Researcher: The target is the RapGH repressor from Planctomycetota.

Its sequence: MTTVGQRIREIRKERNMTQRQLAEKVGINFTYLSRVENDRLDAEQTPREDTLQKIAKALQADADELLLLARRIPDTYRERILAKPGIFRRIIQMSDSDLEGLLNGLETATDSSAKDDTSEDLRRRKAR

The starting minibinder, 63 residues long: MSFWESMSPEERKEFIREAYRRFMRSGNPKVRKLARDLIEVLLEGGDLDDLFEFYQYIKKLAQ

Modelled complex:
Amino acid sequence: MTTVGQRIREIRKERNMTQRQLAEKVGINFTYLSRVENDRLDAEQTPREDTLQKIAKALQADADELLLLARRIPDTYRERILAKPGIFRRIIQMSDSDLEGLLNGLETATDSSAKDDTSEDLRRRKAR
Amino acid sequence: MSFWESMSPEERKEFIREAYRRFMRSGNPKVRKLARDLIEVLLEGGDLDDLFEFYQYIKKLAQ
Repeated sequence: MTTVGQRIREIRKERNMTQRQLAEKVGINFTYLSRVENDRLDAEQTPREDTLQKIAKALQADADELLLLARRIPDTYRERILAKPGIFRRIIQMSDSDLEGLLNGLETATDSSAKDDTSEDLRRRKAR
Repeated sequence: MSFWESMSPEERKEFIREAYRRFMRSGNPKVRKLARDLIEVLLEGGDLDDLFEFYQYIKKLAQ
């Protein structure tokens, strides 16, 4: 399972940045960034949300991915949860297999919502 | 192949330790501070390639 530190290191290397260069661009100490990337922080010392957002900006990376790997809920997800808590409460009570089945069904329905079936039905009814 | 790439992990660690000792003899307090960061990360098990790049940065400052 990839940690937030491992993911930061992967993206940093893809961007051809040294650890020192990233630390400088974010404005954090080299030793702190080394601890983050090598998982040397306690769970209570996991990087704060604003630090992860700065790292994602410096790497031109997906901040939501880093936040989720750090076991944080991104602001946009939090806003949706707070707006519709009943929906999320029901989702949390689903088993993993039921949730995966629901998500697969949604993607299949999205893919199969092609114009052909719906458009042909409408045209045939109008022709009548 | 660079000398760094040809070293074993233990040889790389010793190279960084010797670099630390050399940097600590510098009259430049900034070099000495960065050298302490270098050895701290080594002792905590930091990535050796990242440490080598940090070493190269400190070396340029010490010149």

Where does it sit?

Modeller: On a mostly helical site where the target's R9, R12, K13, R20, R35 and R40 accompany uncharged T18, Q19, F30, T31 and S34. The binder presents its second and third helices and their connecting loop. The structures and all effects on binding are computed predictions, not measurements. Each mutant is compared with the baseline, the best design so far.

Researcher: What do L42F, E44Q and G46P do to the binder?

Modeller: L42 has no stable contact, E44 pairs with target R35, and loop residue G46 grazes target S34 and N38. The mutant comes out far behind in the prediction, with no reliable placement. Losing the charge or stiffening the loop could be responsible.

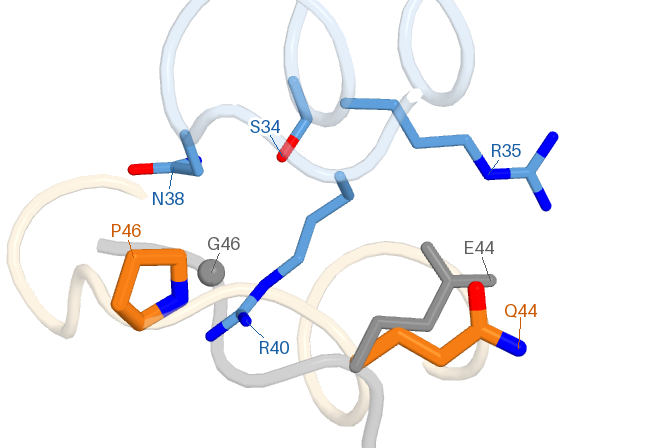
E44Q and G46P overlaid on the baseline pose, with old side chains gray, new ones orange, and target S34, R35, N38 and R40 blue. These views use one predicted model apiece and draw its polar contacts as dashes; only those that persist from model to model count as bonds in the text.

Researcher: And E40M with Y57R?

Modeller: Binder E40 touches target T31 and pairs with R35, while Y57 rests against target R20. This falls far behind, its position uncertain. The new arginine may repel R20, and methionine cannot form a salt bridge.

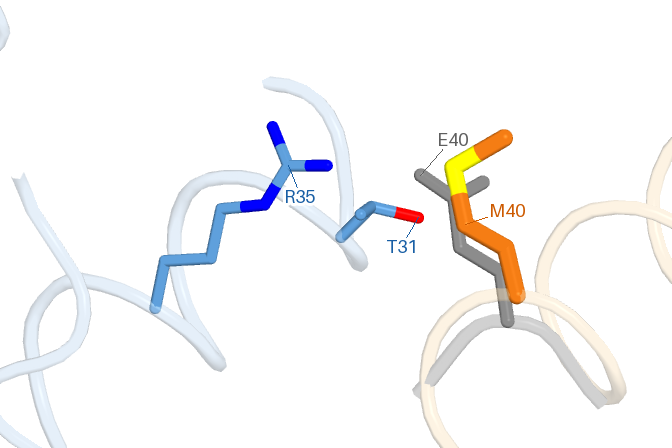
E40M beside target T31 and R35.

Researcher: What about E40L, D50K and F54D?

Modeller: Besides E40's link to target R35, these affect helix 3, where D50 pairs with target R9 and R12 and F54 lies against target R20 and F30. The prediction puts it far behind, without a convincing complex. Lysine facing two arginines is one plausible cause.

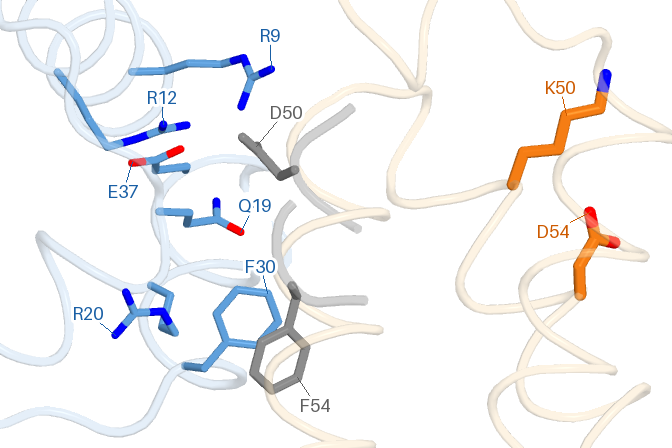
D50K and F54D overlaid on the baseline pose, near target R9, R12, R20 and F30.

Researcher: D47Q with D50E?

Modeller: Both aspartates form salt bridges to target R9, D47 doing so from the loop. The mutant lands far behind. No dependable structure emerges to show which change is responsible.

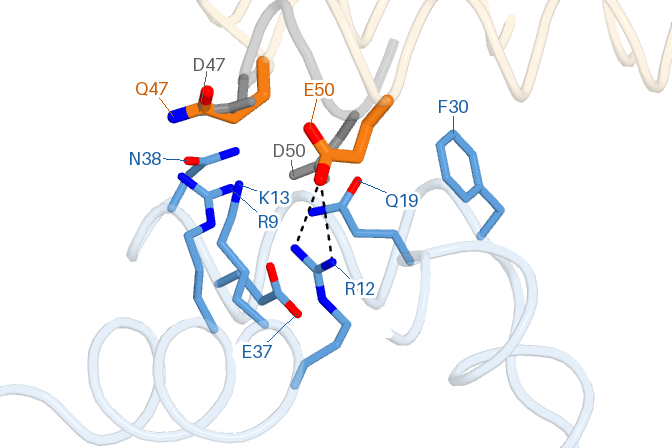
D47Q and D50E near target R9, R12, K13 and Q19.

Researcher: How do E40D and E44F fare?

Modeller: Both glutamates reach from helix 2 to target R35. The mutant comes out far ahead in the prediction and becomes the baseline. Both salt bridges go, and D40 only brushes target T31, but F44 spreads across target T31, S34, R35 and R40, keeping a backbone hydrogen bond to R40. Binder D37 now hydrogen-bonds to target N29 and T31. Arginines offer flat, partly nonpolar surfaces, so the ring probably helps, though neither change is tested alone.

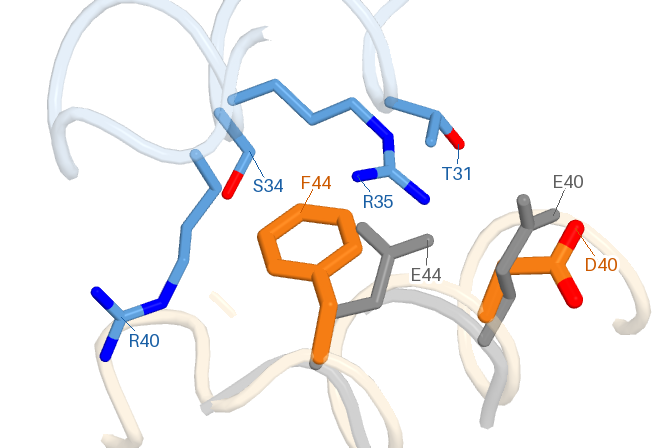
E40D and E44F beside target T31, S34, R35 and R40.

Researcher: And D50N with Y57Q?

Modeller: D50 pairs with target R9 and R12, and Y57 leans on target R20. This ends up far behind, with no clear docking position. Asparagine keeps aspartate's shape without its charge, suggesting charge matters, but the tyrosine ring is lost too.

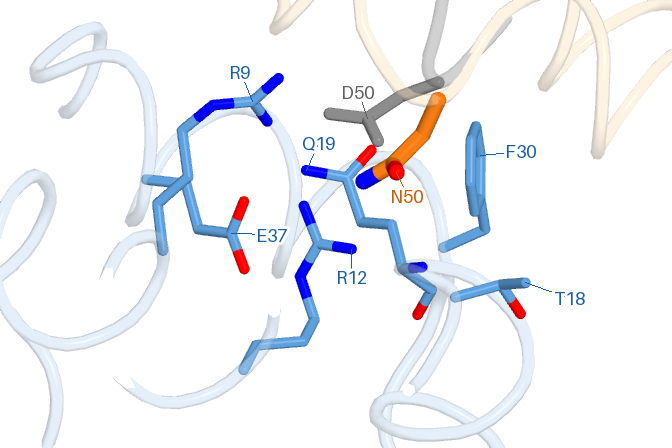
D50N overlaid on the baseline pose, near target R9, R12 and Q19.

Researcher: What about D37Q, F44Y and E53L?

Modeller: Binder D37 hydrogen-bonds to target N29 and T31, F44 covers the patch around target R35, and E53 touches target T18. The prediction leaves it far behind and cannot place it reliably. Disturbed polar contacts or a poorly accommodated hydroxyl might contribute.

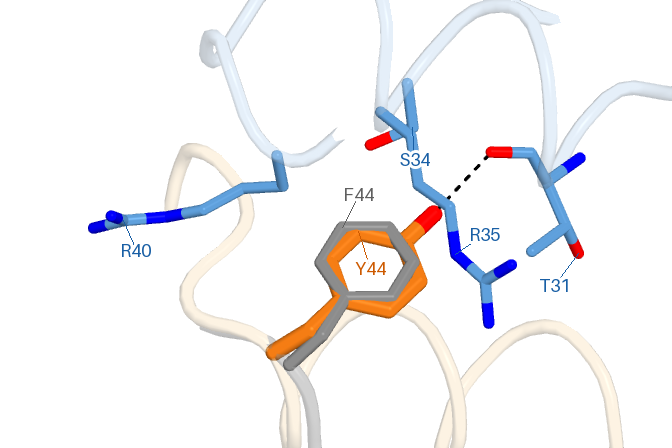
F44Y beside target T31, S34, R35 and R40.

Researcher: D50P with L51F?

Modeller: D50 holds target R9 and R12, while L51 only skims target F30. This mutant trails far behind, lacking a trustworthy arrangement. Proline removes the charge and may distort helix 3, and phenylalanine may crowd its neighbours.

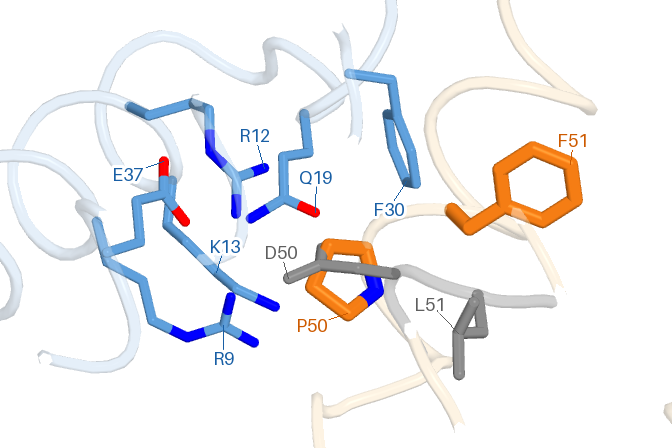
D50P and L51F overlaid on the baseline pose, near target R9, R12 and F30.

Researcher: How about K33Q, D50E and E53D?

Modeller: K33 has no lasting contact. D50 pairs with target R9 and R12 but sits near the target's acidic E37, and E53 touches target T18. The mutant comes out ahead, and all three changes carry forward. Q33 stays off the interface. E50 keeps R12, hydrogen-bonds to the backbone of target Q19 and avoids E37, although both it and binder D47 lose R9. D53 adds a hydrogen bond to T18 and a salt bridge to target R20, which may explain the gain.

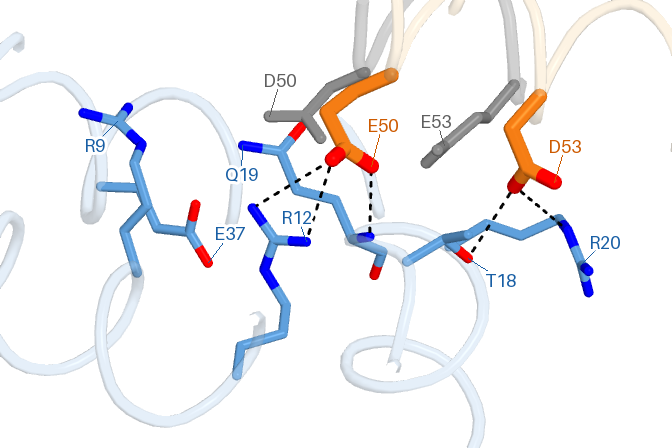
D50E and E53D near target R12, T18, Q19 and R20.

Researcher: And F44W, D47E and E50D?

Modeller: F44 covers target S34, R35 and R40, D47 now lacks a steady partner, and E50 pairs with target R12. In the prediction this falls far behind. Yet W44 adds target N38, E47 pairs with target R9 and K13, and D50 regains R9. Binder D37 loses a backbone hydrogen bond to target T31, but the contacts hardly explain so large a drop.

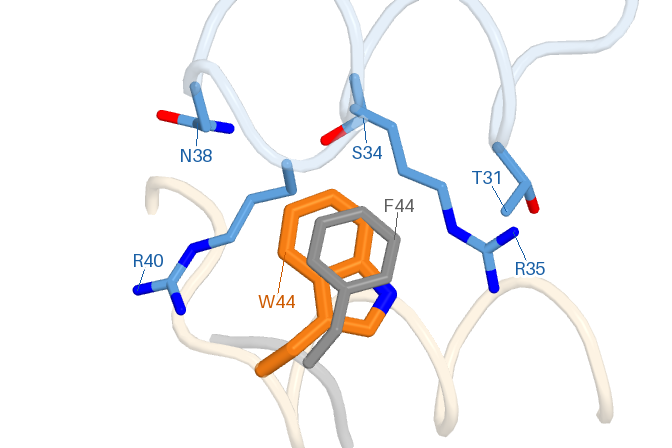
F44W beside target S34, R35, N38 and R40.

Researcher: E50D with D53N?

Modeller: E50 engages target R12 and Q19, and D53 engages target T18 and R20. The pair comes out far behind. D50 recovers target R9 but again approaches target E37, while N53 merely touches T18. Losing D53's salt bridge and hydrogen bond is a likely cost.

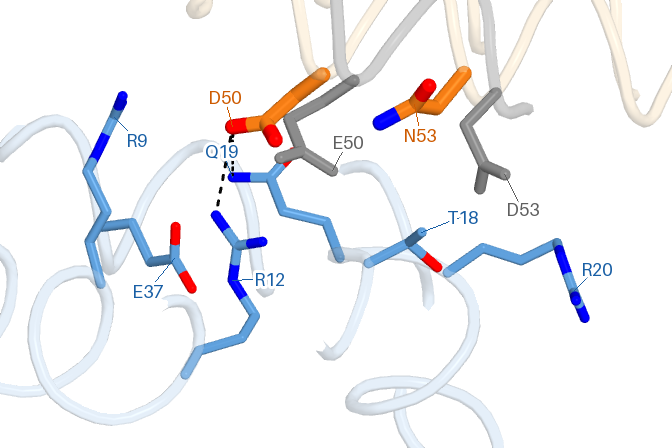
E50D and D53N near target R9, R12, T18 and R20.

Researcher: What do Q33K, F44E and F54E do?

Modeller: Q33 is off the interface, F44 covers target S34, R35 and R40, and F54 meets target R20 and F30. The prediction puts this behind. E44 pairs with R35 but gives up S34 and R40, while E54 pairs with R20 and still touches F30. Reduced packing at 44, along with hydrogen bonds lost by binder D37 and E50, may outweigh the new salt bridges.

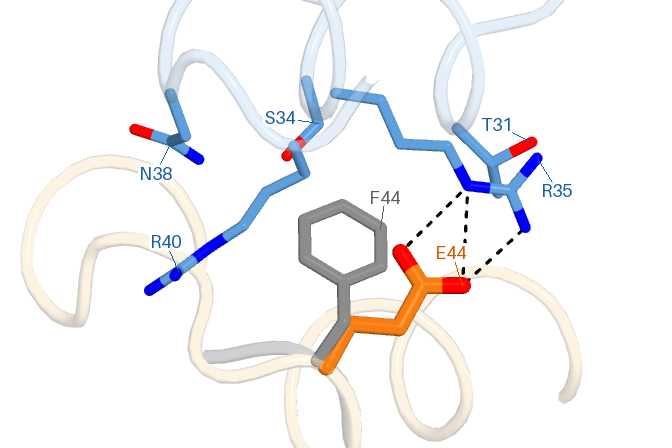
F44E beside target S34, R35 and R40.

Researcher: And V41A, F54G and Y57E?

Modeller: V41 nestles against target F30, T31 and S34, and both rings lean on target R20. The mutant finishes far behind, with no credible placement. It probably strips away too much packing surface, and glycine may loosen the helix.

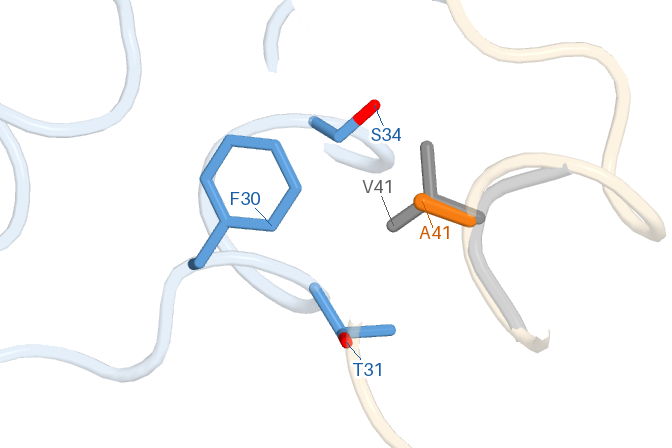
V41A overlaid on the baseline pose, near target F30, T31 and S34.

Researcher: How do D40E, E50D and F54E fare?

Modeller: D40 brushes target T31, E50 pairs with target R12, and F54 meets target R20 and F30. This comes out ahead in the prediction and is the new baseline. Binder E40 regains target R35, D50 pairs with target R9, R12 and K13, and E54 pairs with R20 while retaining F30. The added salt bridges plausibly outweigh hydrogen bonds lost by binder D37 and D53. E50D and F54E both appeared in losing mutants, so the accompanying changes matter.

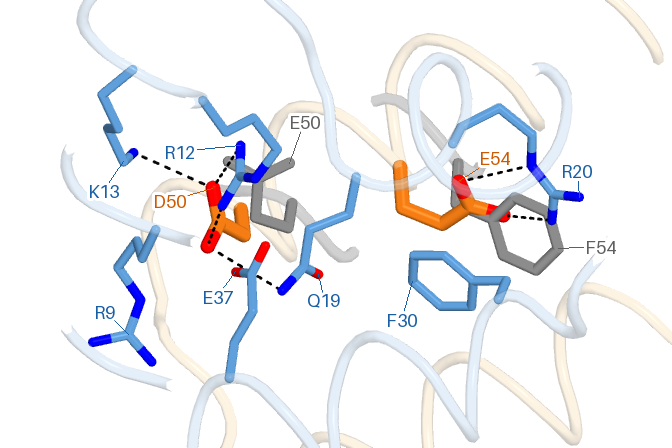
E50D and F54E near target R9, R12, K13, R20 and F30.

Researcher: D50Y with Y57W?

Modeller: D50 sits among target R9, R12 and K13, and Y57 rests on target R20. The mutant drops far behind, its docking unresolved. Tyrosine cannot replace those salt bridges, and either larger ring may fit poorly.

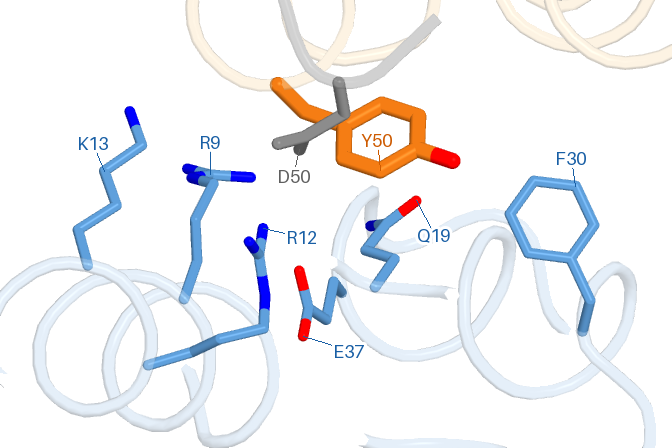
D50Y near target R9, R12, K13 and Q19.

Researcher: And D50G with Y57N?

Modeller: The same contacts are involved, the target's basic cluster and R20. The prediction again places the mutant far behind, without a reliable complex. Since smaller residues also lose, the missing charge or tyrosine seems a better explanation than crowding alone.

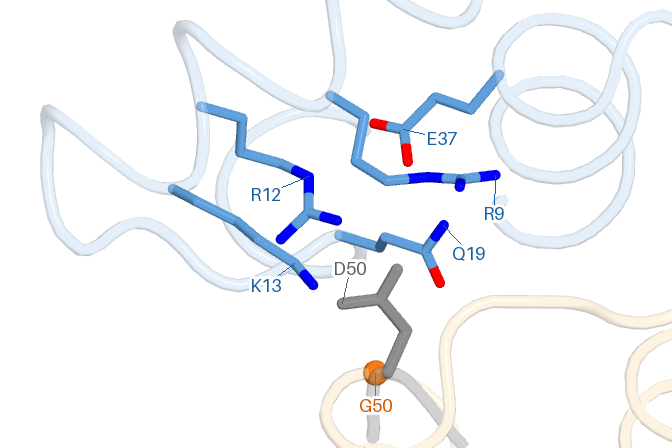
D50G near target R9, R12, K13 and Q19.

Researcher: What about F44H with E54D?

Modeller: F44 covers target S34, R35 and R40, and E54 meets target R20 and F30. This comes out far behind. D54 keeps both partners, whereas H44 retains the backbone hydrogen bond but packs only against R35. That points to the smaller, more polar ring, without isolating it.

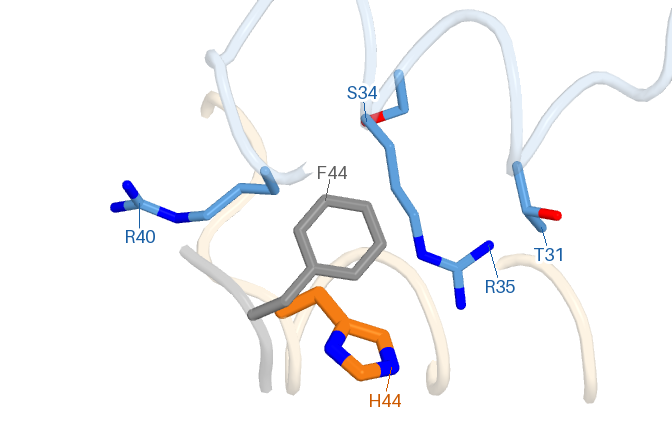
F44H beside target T31, S34, R35 and R40.

Researcher: Which design is best overall?

Modeller: The baseline reached through D40E, E50D and F54E. It differs from the start by K33Q, E44F, E53D and F54E, and comes out far ahead of it in the prediction, with a confidently modelled interface.

Its sequence: MSFWESMSPEERKEFIREAYRRFMRSGNPKVRQLARDLIEVLLFGGDLDDLFDEYQYIKKLAQ

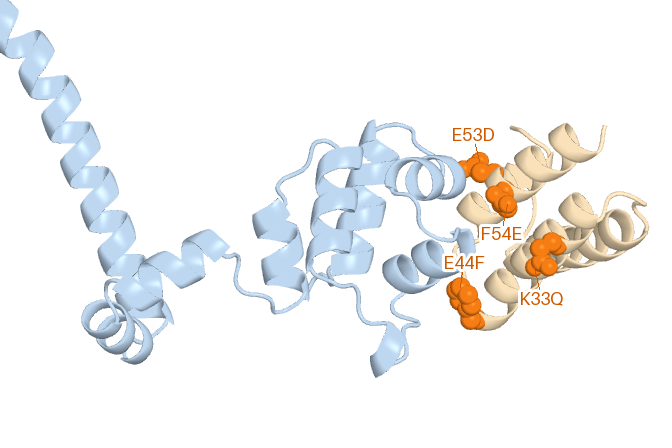
The final complex, with the target pale blue, the binder pale orange and side chains that differ from the start as orange spheres.

Researcher: What does this target want from a binder?

Modeller: The predictions favor acids facing its basic residues, combined with close nonpolar packing, though every preference is inferred from grouped changes. On binder helix 2, they favor phenylalanine at 44 against target S34, R35 and R40, valine at 41 against target F30, T31 and S34, and an acid at 40. On helix 3, they favor an acid at 50 for the cluster around target R12, aspartate at 53 beside target T18, glutamate at 54 for target R20 and F30, and tyrosine at 57 against R20.

They argue against a neutral or positive residue at 50, replacing Y57, shrinking several packing residues together, or treating tyrosine, tryptophan and histidine as interchangeable with F44.